Engineer: What surface of the target does this nanobody cover?

Analyst: A patch of strands and adjoining loops on a secretion system C-terminal sorting domain-containing protein from the Bacteroidota/Chlorobiota group.

Engineer: The target sequence is: MLPKEFALEQNYPNPFNPITTIKYDLPVDSRVSLVVFNILGQEVVMLANGEQKAGYRSVEWNASNVASGVYFYRLEACNFTSVKKLLLLR

The starting nanobody is: QVQLVETGGGLVQPGGSLRLSCTASGFTEPVTFMNWVRQAPGKGLEWLSSIESLDGEKLYADSVKGRFTISRDNAKNTLYLQMNSLQPDDTAVYFCAKLDIDYGGNLAGYWGQGTQVTVSS

Backbone model:
């Protein structure tokens, strides 16, 4: 069963230490960008970049090499854009 | 138009204190983070502290926890950083930075010009 709409879920766990899972929905095959930014808007890591098949998607972020704090993740897929906040407590 | 102006830097003796101010204009986004960041000579940027506009939650880097205090005066639209027990390795340019997130999920980062803090005998 394919998703009906694009969606970005809140990461789980949140707060996290140091591993969290980000889930998102692709109703159609999409070119995807999933990027984590720090509190200053600078890119920290790119968790997904490229073509993906329609479906329910999941990716892990292991943040063991960055400082505790607030981060943001942004999904771009086709014309869909969504941003959510995550909290790293190491 | 967002503008950030830092003041309060200067020369201070080891063990001393300084209070930095950042006056901001153009704060209209529903989610905003105000931040203090520093850059020591020849080093990269180091995040120090943040305060979220809506709930006032404060976060500190471990390197400054207990010595630095972030606060905000909403009436004056001013962010503060109280810095105590300063040591020579706190010498840096200190920046105020603002991160806005709009309804469409776009992130916009803004920076002040920075203010120099020098801790030396």
């Amino acid at each position: 069963m394919l998703p009906k709409e694009f969606a970005l879920e809140q990461n789980y766990p949140n707060p996290f230490n140091p591993i969290t899972t980000i889930k998102y929905d692709l109703p159609v095959d999409s070119r995807v960008s999933l990027v984590v930014f720090n509190i200053l808007g600078q890119e920290v890591v790119m968790l997904a970049n490229g073509e993906q098949k329609a479906g329910y998607r999941s990716v892990e972020w292991n943040a063991s090499n960055v400082a505790s704090g607030v981060y943001f993740y942004r999904l771009e897929a086709c014309n869909f854009t969504s941003v959510k906040k995550l909290l790293l407590l190491r | 138009q967002v503008q950030l102006v830092e003041t309060g830097g200067g020369l201070v003796q080891p063990g001393g204190s300084l209070r930095l101010s950042c006056t901001a204009s153009g704060f209209t986004e529903p989610v905003t983070f105000m931040n203090w960041v520093r850059q020591a000579p020849g080093k990269g940027l180091e995040w120090l502290s943040s305060i979220e506009s809506l709930d006032g939650e404060k976060l500190y880097a471990d390197s400054v926890k207990g010595r630095f205090t972030i606060s905000r005066d909403n009436a004056k639209n001013t962010l503060y950083l109280q810095m105590n027990s300063l040591q020579p390795d706190d010498t840096a340019v200190y920046f105020c930075a603002k991160l806005d997130i709009d309804y469409g999920g776009n992130l916009a980062g803004y920076w002040g010009q920075g203010t120099q803090v020098t801790v030396s005998s």

Analyst: Numbering runs sequentially along each chain, without an antibody scheme. Every structure here is computed, and each outcome reflects a model's assessment of the interface rather than a measurement.

Engineer: We begin with the binder swap p.Leu99Val. What happens?

Analyst: Leu99, in CDR3, rests against target Ile39 and Phe72. The valine variant is a better predicted binder and becomes the baseline, the design on which further swaps are made. Valine keeps both partners, so its compact, branched shape may simply fit this hydrophobic spot more comfortably.

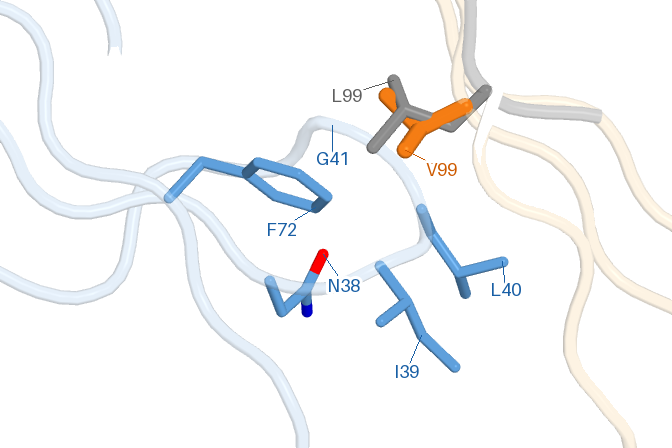
The p.Leu99Val swap beside target Ile39 and Phe72, with the old side chain gray, the new one orange and target residues blue. These views use one predicted model apiece and draw its polar contacts as dashes; only those that persist from model to model count as bonds in the text.

Engineer: What about p.Glu52Gln + p.Asn106Glu?

Analyst: Glu52 in CDR2 forms a salt bridge with target Lys85, and Asn106 in CDR3 grazes target Arg74. Predicted binding is reduced, so the baseline stays. Gln52 offers Lys85 only a hydrogen bond, while Glu106 pairs with Arg74 but sits near the like-charged target Glu76. Binder Glu57 also loses its salt bridge to Lys85, and binder Gly105 its backbone hydrogen bond to Arg74. These costs probably outweigh the new pairing.

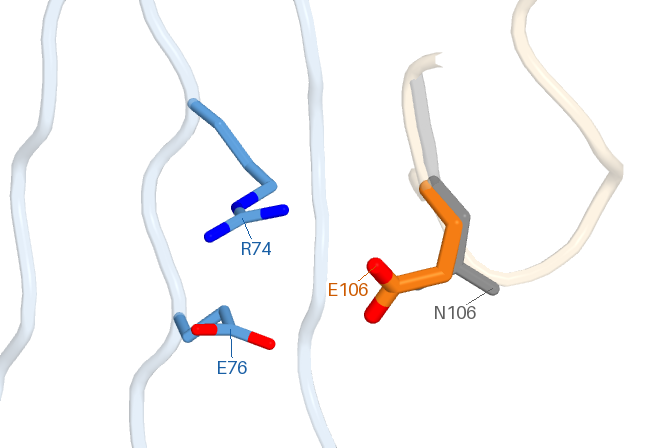
The p.Asn106Glu swap with target Arg74 and Glu76.

Engineer: How does p.Glu52Asp + p.Gly109Ala fare?

Analyst: Glu52 pairs with target Lys85, and Gly109 in CDR3 lies lightly against target Leu40 and Gly41. This variant underperforms badly in silico. It has no reliable bound arrangement to inspect. The shorter acid might lose reach, or the added methyl might crowd the target loop, but this round cannot separate them.

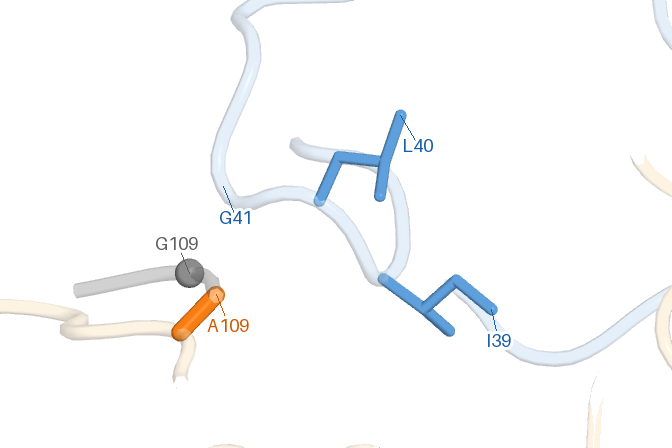
The p.Gly109Ala swap beside target Ile39, Leu40 and Gly41.

Engineer: And p.Glu52Trp + p.Val99His?

Analyst: These replace the acid facing target Lys85 and the valine against target Ile39 and Phe72. The pair is predicted to be severely damaging, and the binder's placement becomes uncertain. Losing a salt bridge and pushing a polar ring into a hydrophobic spot could both contribute.

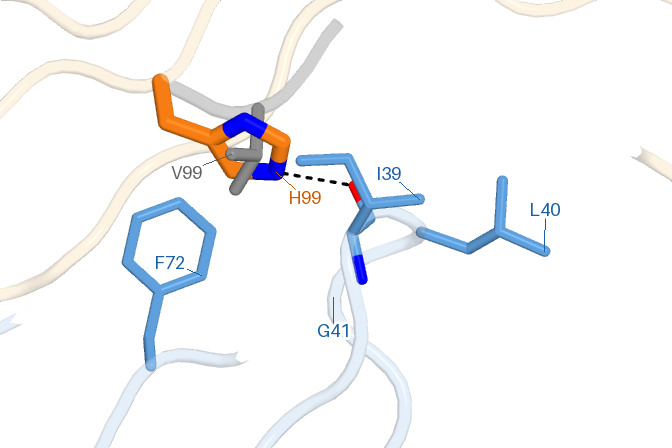
The p.Val99His swap with target Ile39 and Phe72.

Engineer: What comes of p.Lys98Arg + p.Gly105Ala?

Analyst: Both sit in CDR3, where Lys98 brushes target Ile39 and the Gly105 backbone hydrogen-bonds to target Arg74. The result is a poorer predicted binder. Arg98 still only brushes Ile39, while Ala105 leans on target Arg74, Thr81 and Val83 in place of the hydrogen bond. That may be a poor trade, although the arginine could share the blame.

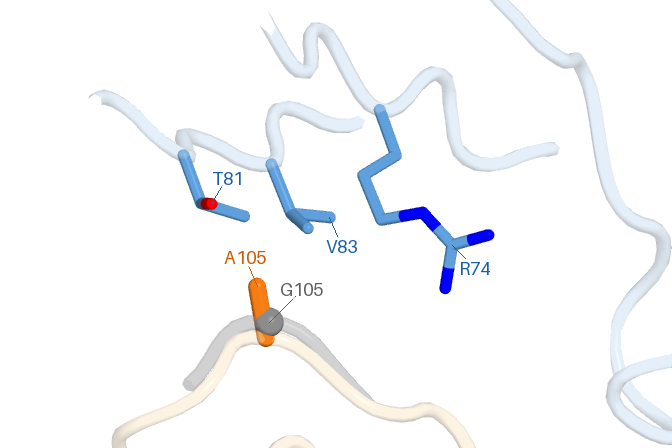
The p.Gly105Ala swap among target Arg74, Thr81 and Val83.

Engineer: What does p.Gly109Ile do?

Analyst: Gly109 makes glancing contact with target Leu40 and Gly41. Isoleucine alone is expected to reduce affinity sharply, and no dependable complex emerges. Glycine probably lets CDR3 approach this loop more closely than a side chain allows, which also fits the earlier alanine result here.

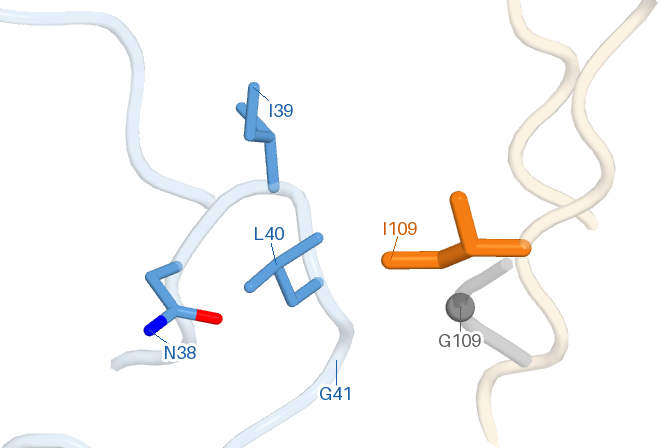
The p.Gly109Ile swap beside target residues Asn38 through Gly41.

Engineer: Next is p.Trp47Ser + p.Val99Tyr.

Analyst: In the baseline, framework Trp47 covers target Ser68, Gly69, Val70 and Leu87, while Val99 meets target Ile39 and Phe72. Predicted binding is greatly reduced, with no trustworthy placement. Serine would give up a broad contact surface and tyrosine might overfill the valine's space, so either could be responsible.

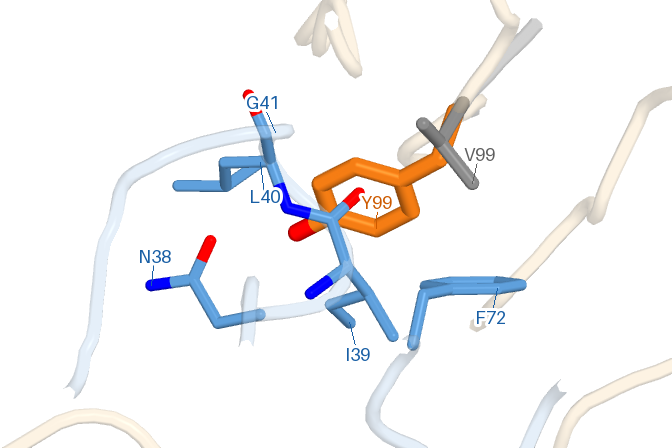
The p.Val99Tyr swap, laid onto the earlier design's pose, near target Ile39 and Phe72.

Engineer: And p.Val99Ile by itself?

Analyst: Valine's partners are again target Ile39 and Phe72. Predicted binding is essentially unchanged, so Val99 stays. Isoleucine keeps both contacts, and binder Phe33 picks up target Val70. Valine and isoleucine both branch next to the backbone, unlike leucine, suggesting that shape matters more here than a small difference in size.

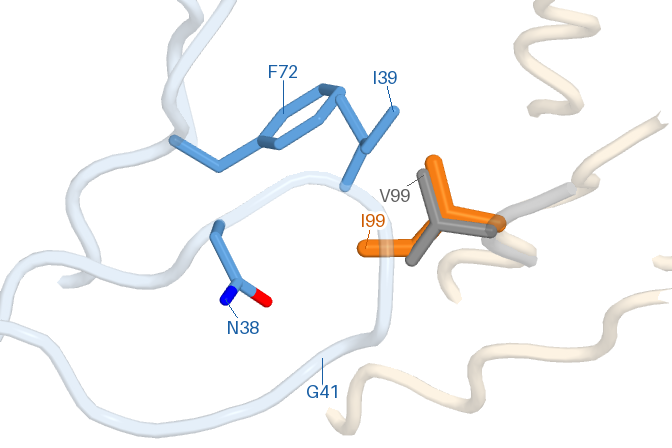
The p.Val99Ile swap with target Ile39 and Phe72.

Engineer: How about p.Leu107Tyr?

Analyst: Leu107 in CDR3 nestles against target Phe37 and Phe72. Tyrosine makes a far poorer predicted binder, whose position on the target is unresolved. Although the neighbours are aromatic, a longer, rigid ring with a hydroxyl probably cannot fit where leucine does.

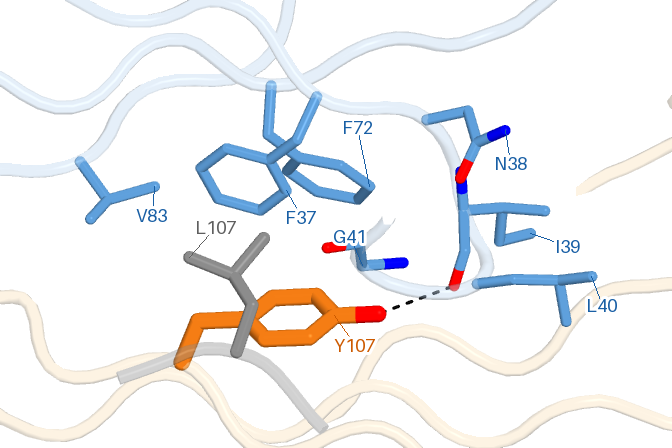
The p.Leu107Tyr swap near target Phe37, Gly41 and Phe72.

Engineer: What happens with p.Gly104Ser + p.Leu107Arg?

Analyst: Gly104 in CDR3 just reaches target Thr81, and Leu107 lies against those target phenylalanines. The combination is predicted to be highly damaging and yields no credible complex. Placing a charge on a hydrophobic patch is the likely problem, though serine's effect is not isolated.

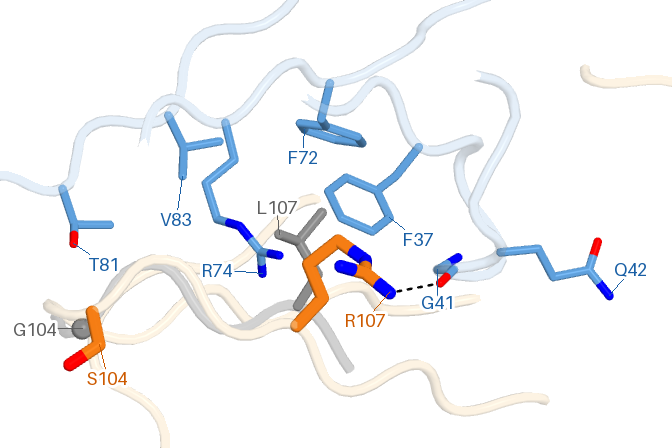
The p.Gly104Ser + p.Leu107Arg swaps with target Phe37, Phe72 and Thr81.

Engineer: And with p.Ser50Arg + p.Gly105Gln?

Analyst: Ser50 in CDR2 skims target Val70, while Gly105 bonds through its backbone to target Arg74. Expected affinity falls steeply, and the new contacts cannot be read reliably. Both swaps put long side chains where small residues approach the target, so crowding is plausible at either site.

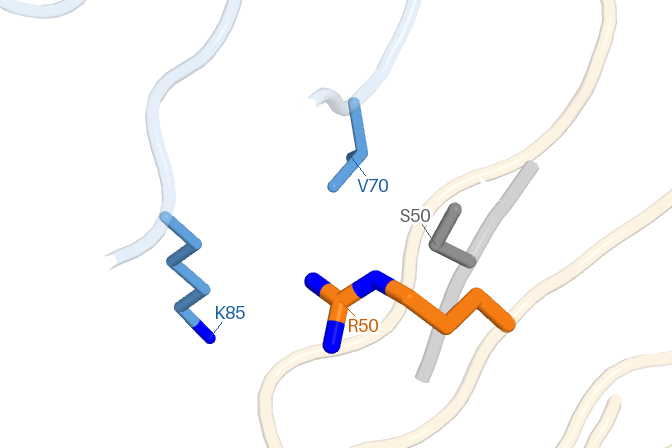
The p.Ser50Arg swap near target Val70 and Lys85.

Engineer: Consider p.Gly105Ala + p.Leu107Val.

Analyst: Gly105 holds target Arg74, and Leu107 contacts target Phe37 and Phe72. In silico, the pair underperforms by a wide margin, without a convincing binding geometry. The earlier Ala105 variant retains a modelled interface, so valine may add harm by falling short of the phenylalanines.

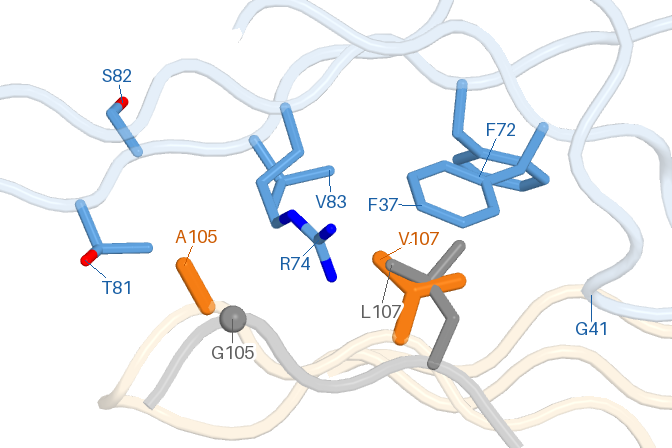
The p.Gly105Ala + p.Leu107Val swaps with target Phe37, Phe72 and Arg74.

Engineer: What of p.Glu52Asp + p.Gly104Arg?

Analyst: Glu52 bridges to target Lys85, and Gly104 has only marginal contact with target Thr81. The swaps are predicted to be tolerated, with no clear gain, so the baseline stands. Asp52 keeps the salt bridge, Arg104 remains peripheral, and binder Phe33 gains target Val70. The shorter acid apparently reaches well enough, which points to Ala109 as the likelier problem in the third round.

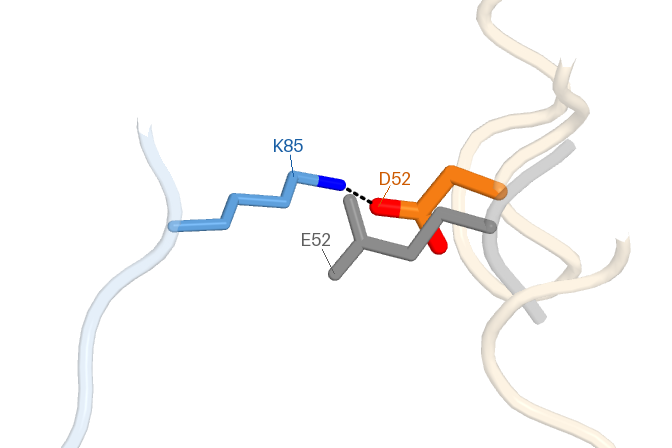
The p.Glu52Asp swap beside target Lys85.

Engineer: How does p.Phe33Val + p.Ala108Tyr fare?

Analyst: Phe33 in CDR1 lies against target Phe72 and Lys85, whereas Ala108 in CDR3 has no consistent target partner. Predicted binding is improved, and both swaps enter the baseline. Val33 touches only Phe72, and Tyr108 makes no lasting contact with the target. The contacts do not explain the gain, and neither swap can be credited alone.

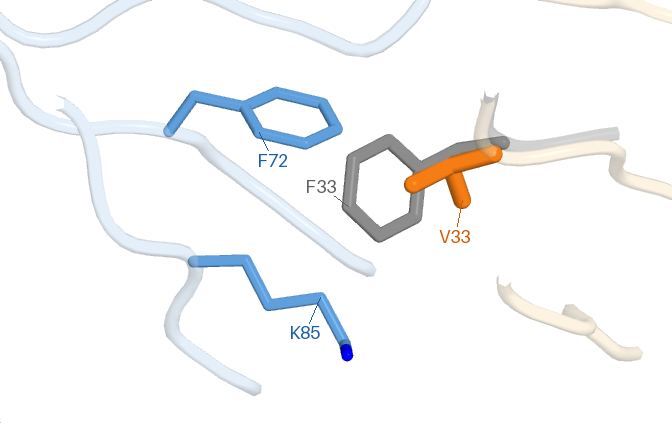
The p.Phe33Val swap with target Phe72 and Lys85.

Engineer: From there, what does p.Lys98Ser do?

Analyst: Lys98 only grazes target Ile39. Serine is expected to reduce affinity greatly. It still grazes Ile39, but binder Glu57 loses its salt bridge to target Lys85, which binder Val33 now touches. These changes elsewhere suggest that lysine helps maintain the shape of the binding loops, a job arginine may also do less well.

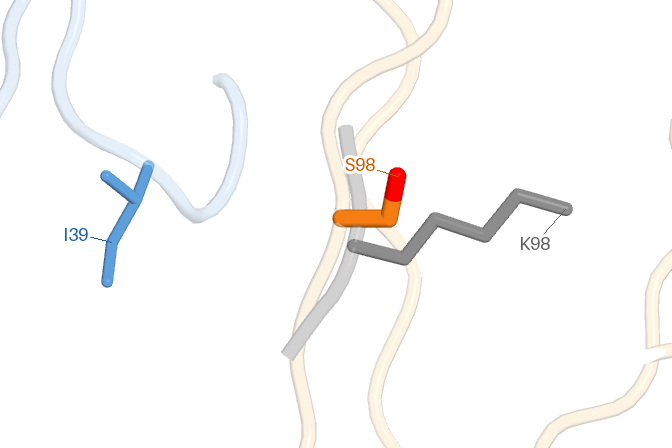
The p.Lys98Ser swap near target Ile39.

Engineer: And p.Trp47His + p.Val99Leu?

Analyst: Trp47 spans target Ser68, Gly69, Val70 and Leu87, and Val99 sits on target Ile39 and Phe72. This is a much poorer predicted binder, with no settled placement. Leucine is already the less favored residue at 99, but the starting design forms a modelled interface with it, so the smaller, more polar histidine probably contributes.

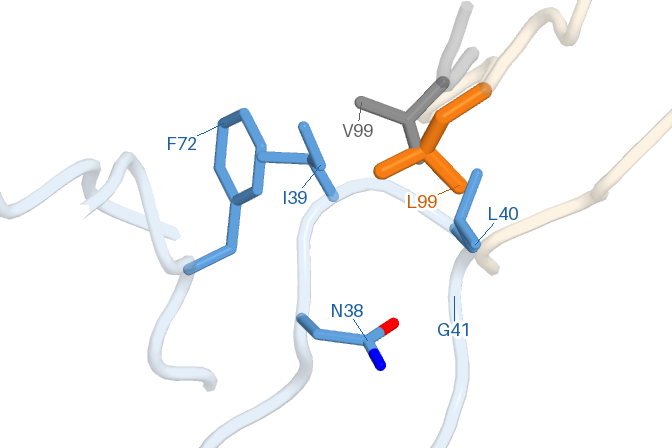
The p.Val99Leu swap beside target Ile39 and Phe72.

Engineer: What about p.Val31Trp + p.Glu52Asp?

Analyst: Val31 in CDR1 has no regular contact with the target, and Glu52 pairs with target Lys85. The variant strongly outperforms the baseline in silico and replaces it. Trp31 spreads across target Phe72, Val83, Lys84 and Lys85, while Asp52 preserves the salt bridge. Binder Leu107 also gains target Gly41, and binder Gly109 forms a backbone-to-backbone hydrogen bond with target Leu40. The broad ring covering more strand surface is the likely driver, since Asp52 brings no gain in its earlier pairings, though Trp31 never appears alone.

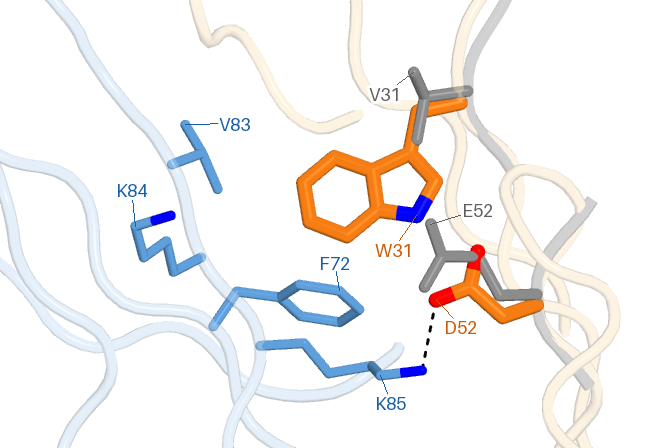
The p.Val31Trp + p.Glu52Asp swaps with target Phe72, Val83, Lys84 and Lys85.

Engineer: What follows from p.Ile101Val + p.Leu107Ser?

Analyst: Ile101 in CDR3 contacts target Phe72 and Val83, and Leu107 now meets target Phe37, Gly41 and Phe72. Predicted binding is sharply reduced, so neither swap is kept. Val101 retains only Val83, while Ser107 touches Phe37 and hydrogen-bonds to the Gly41 backbone. Both lose Phe72, and the new bond probably cannot repay that lost hydrophobic contact.

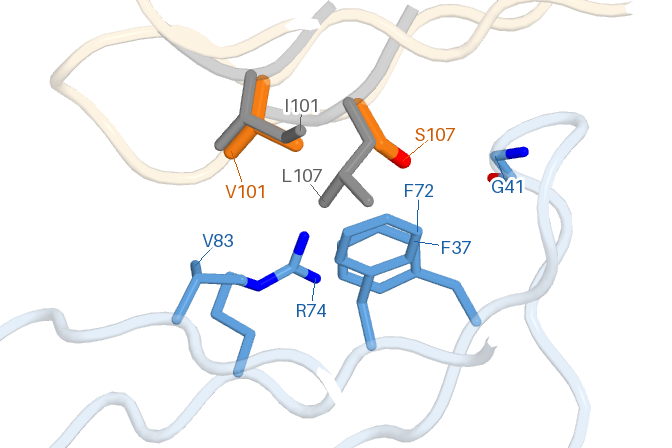
The p.Ile101Val + p.Leu107Ser swaps among target Phe37, Gly41, Phe72 and Val83.

Engineer: Which design comes out best overall?

Analyst: The one carrying p.Val31Trp + p.Phe33Val + p.Glu52Asp + p.Leu99Val + p.Ala108Tyr. It is a far better predicted binder than the start, with a confidently modelled interface.

Its sequence is: QVQLVETGGGLVQPGGSLRLSCTASGFTEPWTVMNWVRQAPGKGLEWLSSIDSLDGEKLYADSVKGRFTISRDNAKNTLYLQMNSLQPDDTAVYFCAKVDIDYGGNLYGYWGQGTQVTVSS

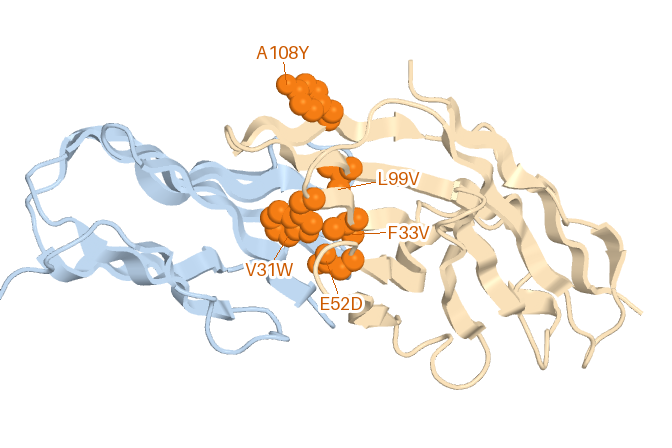
The whole final complex, with the target pale blue, the binder pale orange and side chains that differ from the start as orange spheres.

Engineer: So what does this target want from a binder?

Analyst: The predictions favor closely fitted hydrophobic side chains around target Phe72: on the binder, tryptophan at 31, valine at 33, valine or isoleucine at 99, isoleucine at 101 and leucine at 107. The framework extends that cover, with Trp47 over target Val70 and Leu87, and Trp111 against target Leu40.

They also favor acids at binder 52 and 57 facing target Lys85, and glycines at binder 105 and 109, whose backbones bond to target Arg74 and Leu40. Binder Lys98 is worth keeping despite its slight contact. Several warnings rest on paired swaps, but the predictions argue against rings at 99, smaller residues at 47, losing the charge at 52, adding bulk at 50, 105 or 109, and making 107 aromatic, charged or shorter.